# Shaping a minibinder against a bacterial acyltransferase

Target sequence: MIDERAIIHPSAKIAEGVSIGPGTLIGADVEIDEGTWIGPYVVIQGPTKIGKNNKIFQFASVGDEPQDITYKGEPTRLEIGDNNIIREYCMISRGTVKGGGVTRIGNGNYLMAYAHIGHDCMIGNHTIMVNHAALSGHVTINDFATIGPYAAIHQFCHVGAYAFIARATYVSKDVLPYVMIAGHMTSACGINTVGLKRRGFSSATIDHLRRAYKIIFRKGLTVQQAVSELELMQHDCPEVLPMIDALNQSTRGIVR

Starting binder sequence: GIIQKIYDAVKKYLEKKAKSKEEWEDKLDESIDLLDKAGISDDHLMSFQENLSIINAERFAGEN

Co-folded model of the target and the binder:
């Protein structure tokens, strides 16, 4: 049900089964797919595409201009997948031309109140961004990662799948999958054991990932040597592959 | 409550027994595994791991 007090640009494409609350503004070139619920006093600007069955709470700002002083009004995009929860006062910017034109959020993510998604971010699936988590521009957050409250991720950083960034942590380098990051001077502090357990990882798999962590962080190996040892484990523990990929692909170095 | 007393005991154990960041990680892993088997909820275990990892990082910050 679309409230009569919502203001919807004629070019917006709103699918059947979408709900929109009073006072919400939907700008030009916005597409919203079936079953998405949009609360009151939300502002959605385009070009933006929003998938199915999302929940977008009051006072969220979705799809506005990148916070980049070089932005010249280009029709860059925001793409949001399905089944996301976007809580109050979240800010999600469109992309920039120099960043590839798009900010992208996948499926099943929970963005808590005041989360900040900078331009050109790539957020995967089933991530959790806790209150006041802030991503600078061009940040990648991989599947199942958790960004703690008041944590901030420096631009261009990649946060690996299933990583856990503790509250109030400032991250300025890439984070390997599965790793717990914490502290004022920011360091790796083991793997995200409880988060992995909650997501169905067996005790045997978690023990293998602990060994992988030790290979990477405790043996004084080069990246190439560590990767070679992880490759030996891969037969019995394919879950190490994301760690191997992150090590091979990192250009900023990893948080240690 | 009982949960806070358990946390305090683990923290005290780690502060007394772990002499390095690596020992803290290992002893924390062991403690989490034991508490899980003893039926401590995942919410409490996550809180324990996060809090004690923050302390580890801060306690050994100059040794990285």
């Amino acid at each position: 049900m679309i409230d009569e007090r919502a203001i919807i640009h004629p070019s917006a494409k709103i699918a059947e089964g979408v709900s929109i609350g009073p006072g919400t503004l939907i700008g030009a070139d916005v597409e919203i797919d079936e079953g998405t619920w949009i609360g009151p006093y939300v502002v959605i600007q385009g070009p933006t595409k929003i998938g199915k069955n999302n929940k977008i709470f009051q006072f969220a700002s979705v799809g506005d201009e990148p916070q980049d002083i070089t932005y010249k009004g280009e029709p860059t995009r925001l793409e949001i997948g399905d089944n996301n929860i976007i809580r109050e006062y979240c800010m999600i910017s469109r992309g920039t031309v120099k960043g590839g034109g798009v900010t992208r959020i996948g499926n099943g993510n929970y963005l808590m109140a005041y989360a900040h998604i900078g331009h050109d971010c790539m957020i995967g699936n089933h991530t959790i961004m806790v209150n006041h988590a802030a991503l600078s521009g061009h940040v990648t957050i991989n599947d199942f990662a958790t960004i703690g409250p008041y944590a901030a991720i420096h631009q261009f950083c990649h946060v690996g799948a299933y990583a856990f960034i503790a509250r109030a942590t400032y991250v300025s380098k890439d984070v390997l999958p599965y790793v717990m990051i914490a502290g004022h001077m920011t360091s790796a502090c083991g793997i995200n054991t409880v988060g992995l357990k909650r997501r169905g990882f067996s005790s045997a798999t978690i023990d293998h990932l602990r060994r992988a962590y030790k290979i990477i962080f405790r043996k004084g190996l080069t990246v190439q040597q560590a990767v070679s040892e992880l490759e030996l484990m891969q037969h019995d523990c394919p879950e190490v592959l994301p760690m191997i990929d992150a090590l091979n692909q990192s250009t900023r170095g990893i948080v240690r | 409550g009982i949960i806070q007393k358990i946390y305090d005991a683990v923290k005290k154990y780690l502060e007394k027994k772990a002499k390095s960041k690596e020992e803290w990680e290992d002893k924390l892993d062991e403690s989490i595994d034991l508490l899980d088997k003893a039926g401590i909820s995942d919410d409490h275990l996550m809180s324990f791991q996060e809090n004690l990892s923050i302390i580890n990082a801060e306690r050994f910050a100059g040794e990285n």

The target was bacterial acyl-[acyl-carrier-protein]--UDP-N-acetylglucosamine O-acyltransferase. The binder had 64 residues, so every higher residue number here belongs to the target. The site comprised a helical region bearing V194, K197, R198, R210 and K214, strands carrying M180 and C189, and loops presenting F164, R167, H184 and R218.

The starting binder laid its acidic second helix along the target's basic side chains, while its third helix ran from R198 past M180 to R167. All structures and effects on binding described here were computed by a predictive model, and none was measured at the bench. Each mutant was built on the best design so far, the incumbent, and compared with it.

## The H184 loop and the R210 flank

The first mutant combined E to W at position 58 with A to G at position 61, and it ranked worse. The binder's E58 had grazed the target's G183 and H184, while A61 had rested on M185. The mutant could not be placed reliably, so the effects of added bulk and a lost methyl group remained unresolved.

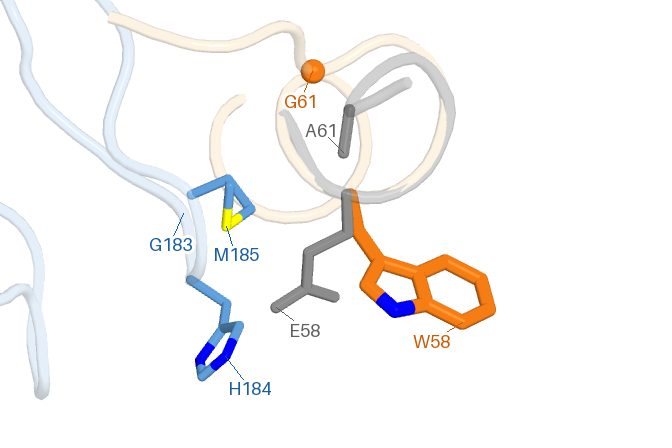
E to W at position 58 and A to G at position 61, with old side chains gray, new ones orange, and target G183, H184 and M185 blue. Only one of the repeated predictions is pictured each time, with dashes for its possible hydrogen bonds; the text counts only contacts that most of the models share.

On its own, E to Y at position 58 was also predicted to impair binding. Again no dependable pose emerged, suggesting that an aromatic ring was a poor substitute for the acid beside this loop.

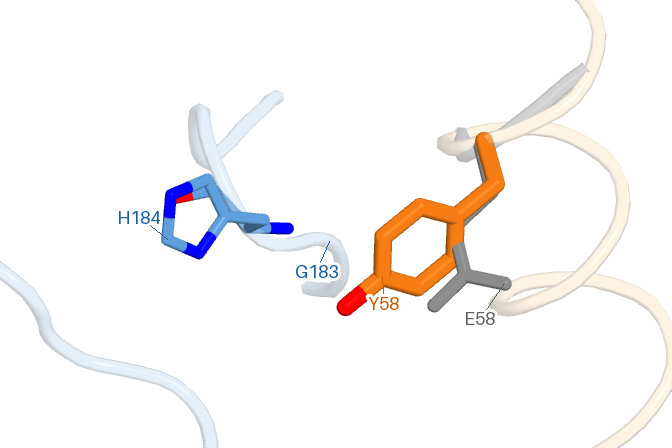
E to Y at position 58, with target G183 and H184.

Pairing D to N at position 29 with I to L at position 32 left the ranking essentially unchanged. The binder's N29 still lay against R210 but lacked the salt bridge, and L32 gave up isoleucine's faint contact with T193 and V194. D26 also lost its bridge to K214. New packing of M46 on R198 and S53 on M180 may have compensated. The starting design remained the incumbent.

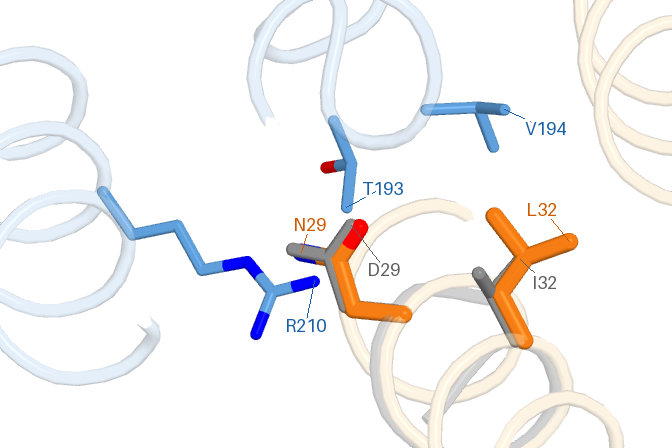
D to N at position 29 and I to L at position 32, with target T193, V194 and R210.

## The strand surface

With S to G at position 53, the binder came out behind in the prediction. Serine had only brushed the target's M180, A182 and C189, yet the mutant had no trustworthy pose. Such light contacts hardly explained the result, though glycine may have loosened the third helix.

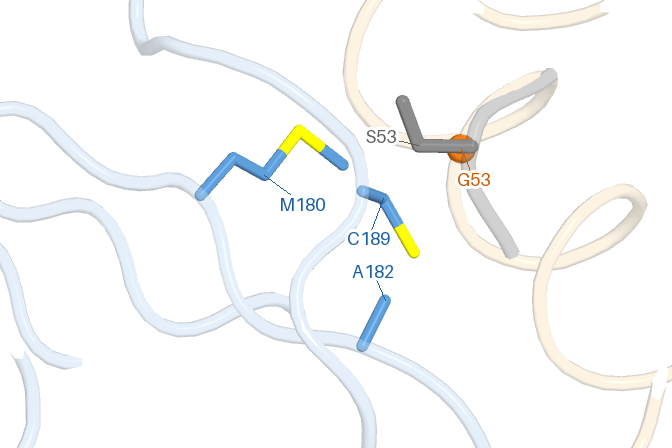
S to G at position 53, with target M180, A182 and C189.

A mutant carrying D to P at position 26 and A to E at position 57 ranked worse. D26 had formed salt bridges with K214 and R218, and A57 had sat close to A182, G183, S187 and C189. The new binding geometry was uncertain. Proline could have disrupted the second helix, or glutamate could have been too large for alanine's place.

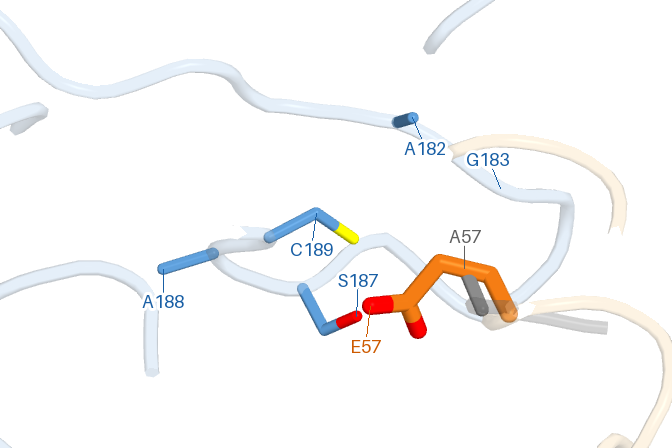
A to E at position 57, overlaid on the earlier design's pose, with target A182, G183, S187, A188 and C189.

## From R198 to the outer loops

The single replacement of M to E at position 46 was predicted to improve binding, and this mutant became the incumbent. Methionine had packed against the target's F164 and V194. Glutamate kept the F164 contact and formed a salt bridge with R198, plausibly because it offered both a nonpolar stem and a charged tip. Elsewhere, D29 gained a hydrogen bond to T193, E25 reached G190 and Q49 packed against V194, although D26 lost its bridge to K214.

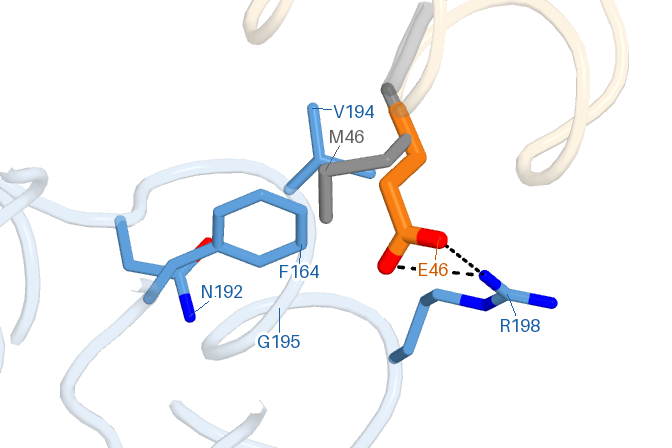
M to E at position 46, with target F164, V194 and R198.

Next, D to Q at position 33 with Q to Y at position 49 came out behind in the prediction. D33 had paired with K197 and R210, whereas neutral Q33 merely skimmed R210. Y49 retained the M180 contact and the hydrogen bond to the I191 backbone, and packed against I191 and N192, but lost glutamine's hold on V194. Either loss could have mattered.

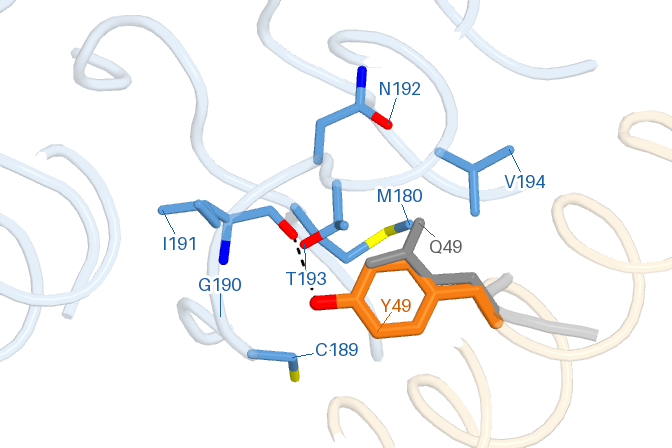
Q to Y at position 49, with target M180, I191, N192 and V194.

Shortening two acids, E to D at position 22 and E to D at position 58, gave a mutant that ranked far better, and both replacements were kept. D22 added a salt bridge to the existing packing against R218. Where E58 had simply leaned on H184, D58 also hydrogen-bonded to its backbone and side chain. The shorter acids apparently positioned their carboxylates well, though their contributions could not be separated.

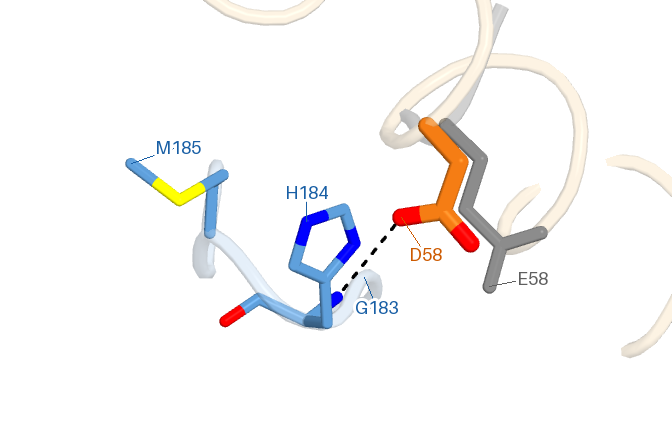
E to D at position 58, with target G183, H184 and M185.

## The V194 helix and the interface edges

The mutant with K to N at position 17 and D to F at position 42 was predicted to bind more tightly, and it took over as incumbent. Neither residue at position 17 made lasting contact with the target. D42 had formed a salt bridge with K197 and touched R198; F42 instead lay across V194, K197 and R198, with its backbone hydrogen-bonded to R198. The binder's I32 also settled against V194. Lysine and arginine have long aliphatic stems that can support a ring, making F42 the likelier contributor, although it was not tested alone.

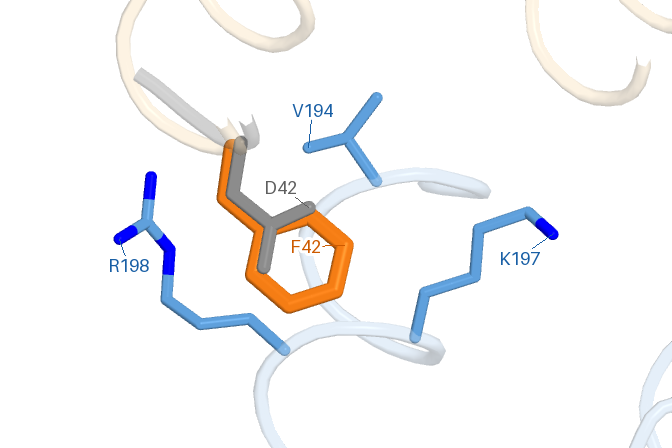
D to F at position 42, with target V194, K197 and R198.

Combining K to H at position 21 with F to Q at position 42 was predicted to impair binding severely. H21 preserved the hydrogen bond to the A188 backbone and added contact with C189, but Q42 kept only the packing against R198. D36 also stopped packing against K197. The reduced cover over this helix probably outweighed the gains, which included a hydrogen bond from the binder's N64 to the R256 backbone.

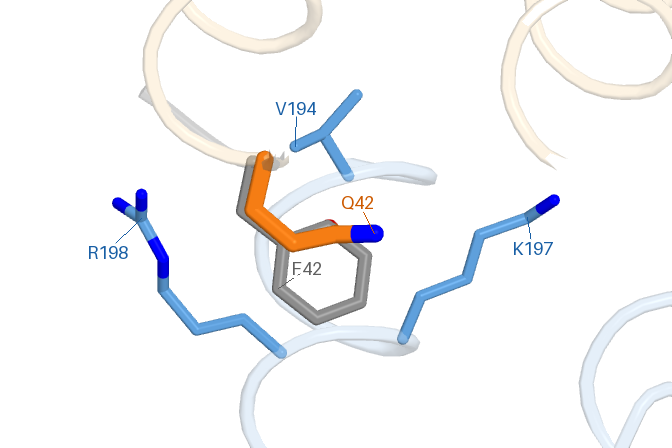
F to Q at position 42, with target V194, K197 and R198.

Introducing L to V at position 45 and A to R at position 61 put the binder far behind in the prediction. L45 had rested on V194 and A61 on M185, and the mutant found no reliable placement. Valine's shorter reach and lower helix propensity, or arginine's bulk and charge, might have been responsible.

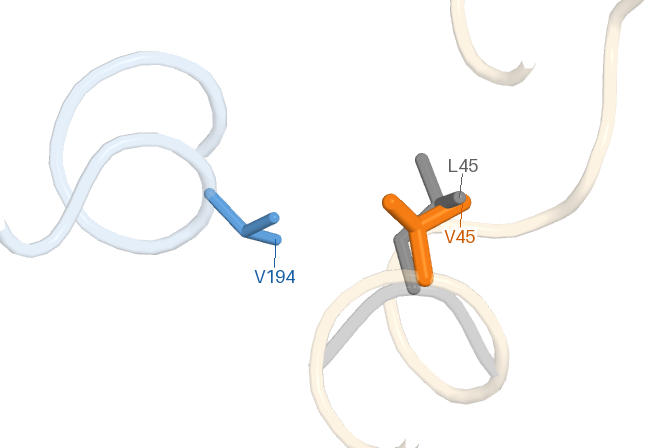
L to V at position 45, with target V194.

Together, F to Y at position 42 and D to E at position 58 ranked worse. Both new residues reproduced their predecessors' contacts, so those offered no explanation. However, S53 lost its packing against C189 and A61 against M185, perhaps reflecting a small shift of the third helix.

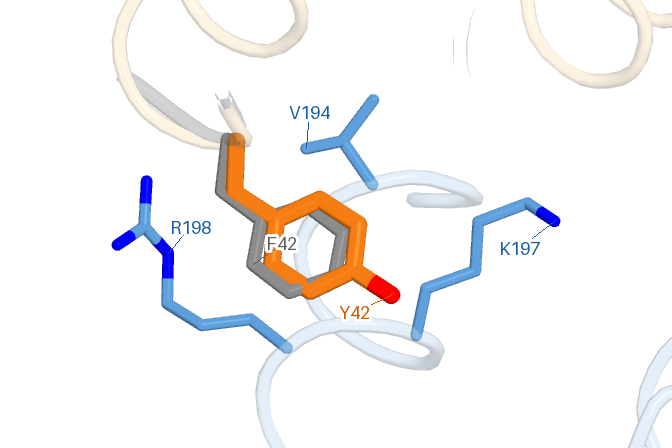
F to Y at position 42, with target V194, K197 and R198.

When F to Q at position 42 was paired with A to F at position 61, the mutant was predicted to bind far more weakly. F61 touched M185 as alanine had, but Q42 scarcely reached V194, K197 and R198, and D36 again lost its packing against K197. Both Q42 mutants thus pointed toward the value of the ring, although each carried a second replacement.

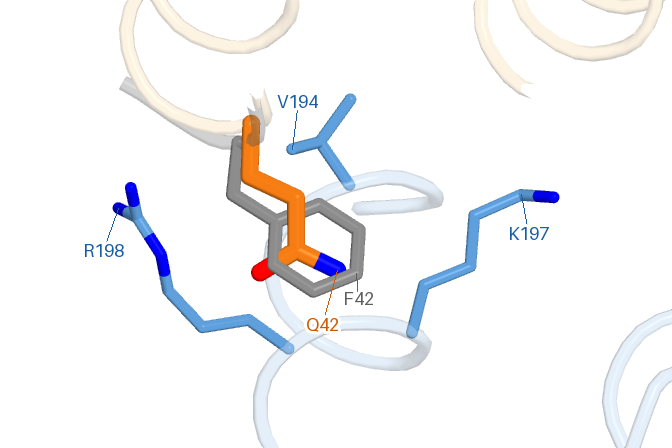
F to Q at position 42, shown with target V194, K197 and R198.

## The R167 loop and the central backbone

The combination of K to D at position 21 and I to Y at position 54 ranked far worse. Position 21 exchanged its hydrogen bond to the A188 backbone for a salt bridge with R218. Y54 kept isoleucine's contacts with A166 and R167, extended to A182, G183 and H184, and hydrogen-bonded to the R167 backbone. Meanwhile, D22 and D26 gained bridges to K214, but D26 lost R218 and D33 lost R210. The extra acid may have disturbed the charge pairing along the second helix, or tyrosine may have displaced the binder.

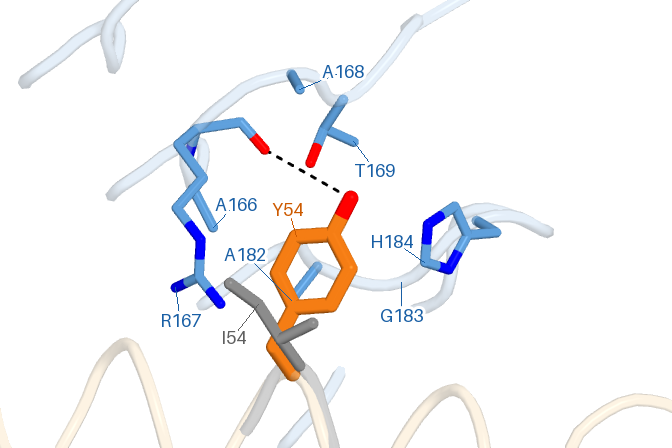
I to Y at position 54, with target A166, R167, A182, G183 and H184.

By itself, E to D at position 50 came out far behind in the prediction. D50 still packed against F164 and A166 but lost both the salt bridge to R167 and the hydrogen bond to its backbone. F42 also slipped from V194, and S53 from C189. Aspartate was probably a methylene too short to reach the arginine.

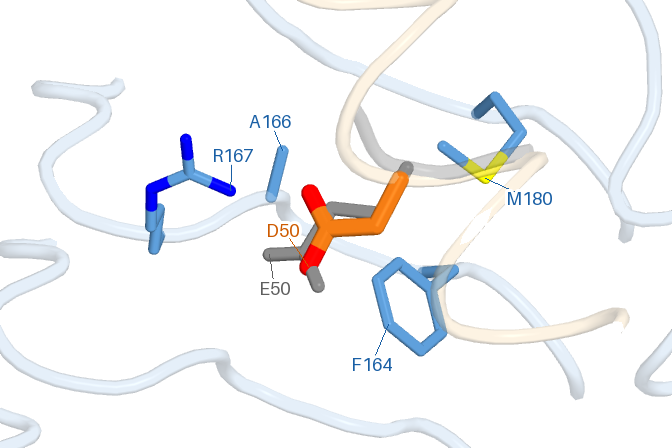
E to D at position 50, with target F164, A166, R167 and M180.

A mutant bearing Q to T at position 49 and A to Y at position 57 was predicted to bind much more weakly. Q49 had packed against M180 and V194 and hydrogen-bonded to the backbone of I191, T193 and V194, while A57 had lightly touched the surface around A182. Without a credible new pose, the cause stayed uncertain: threonine may have fallen short of that backbone, or tyrosine may have crowded the strands.

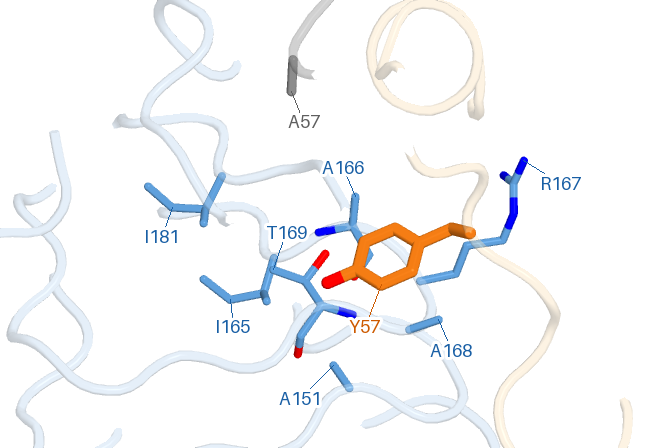
A to Y at position 57, overlaid on the earlier design's pose, with target I165, A166, R167, A168 and I181.

## The whole interface

Best design overall: GIIQKIYDAVKKYLEKNAKSKDEWEDKLDESIDLLDKAGISFDHLESFQENLSIINADRFAGEN

This design carried N17, D22, F42, E46 and D58. It ranked far better than the start, and its interface was predicted with confidence.

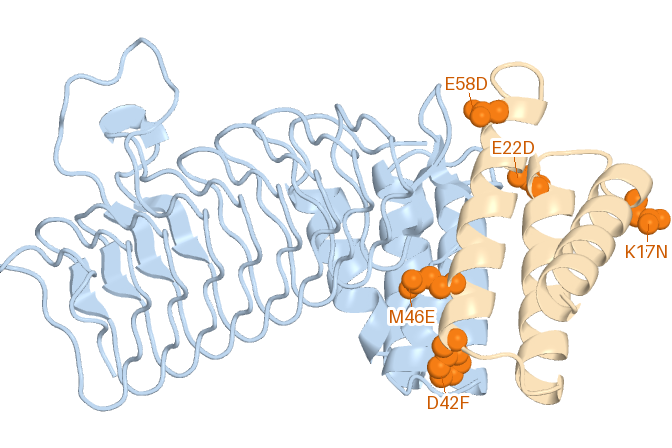
The final complex, with the target pale blue, the binder pale orange and side chains that differ from the start as orange spheres.

The predictions favored an acidic second helix, with binder positions 22, 25, 26, 29, 33 and 36 facing the target's K197, R210 and R218, although the charge at 29 appeared dispensable in one pairing. On the third helix, the clearest evidence supported glutamate at 46, beside F164 and R198, and glutamate at 50, reaching R167. Paired replacements suggested aspartate at 22 and 58, phenylalanine at 42 and leucine at 45 over V194, and glutamine at 49 against the target's backbone.

The predictions disfavored aspartate at 50, glycine at 53 and tyrosine at 58. Less directly, they argued against proline at 26, glutamine at 42, an extra acid at 21, and larger side chains at 54 and 57. Overall, they favored intact helices, nonpolar cover around V194, and acids whose lengths matched the distance to their partners.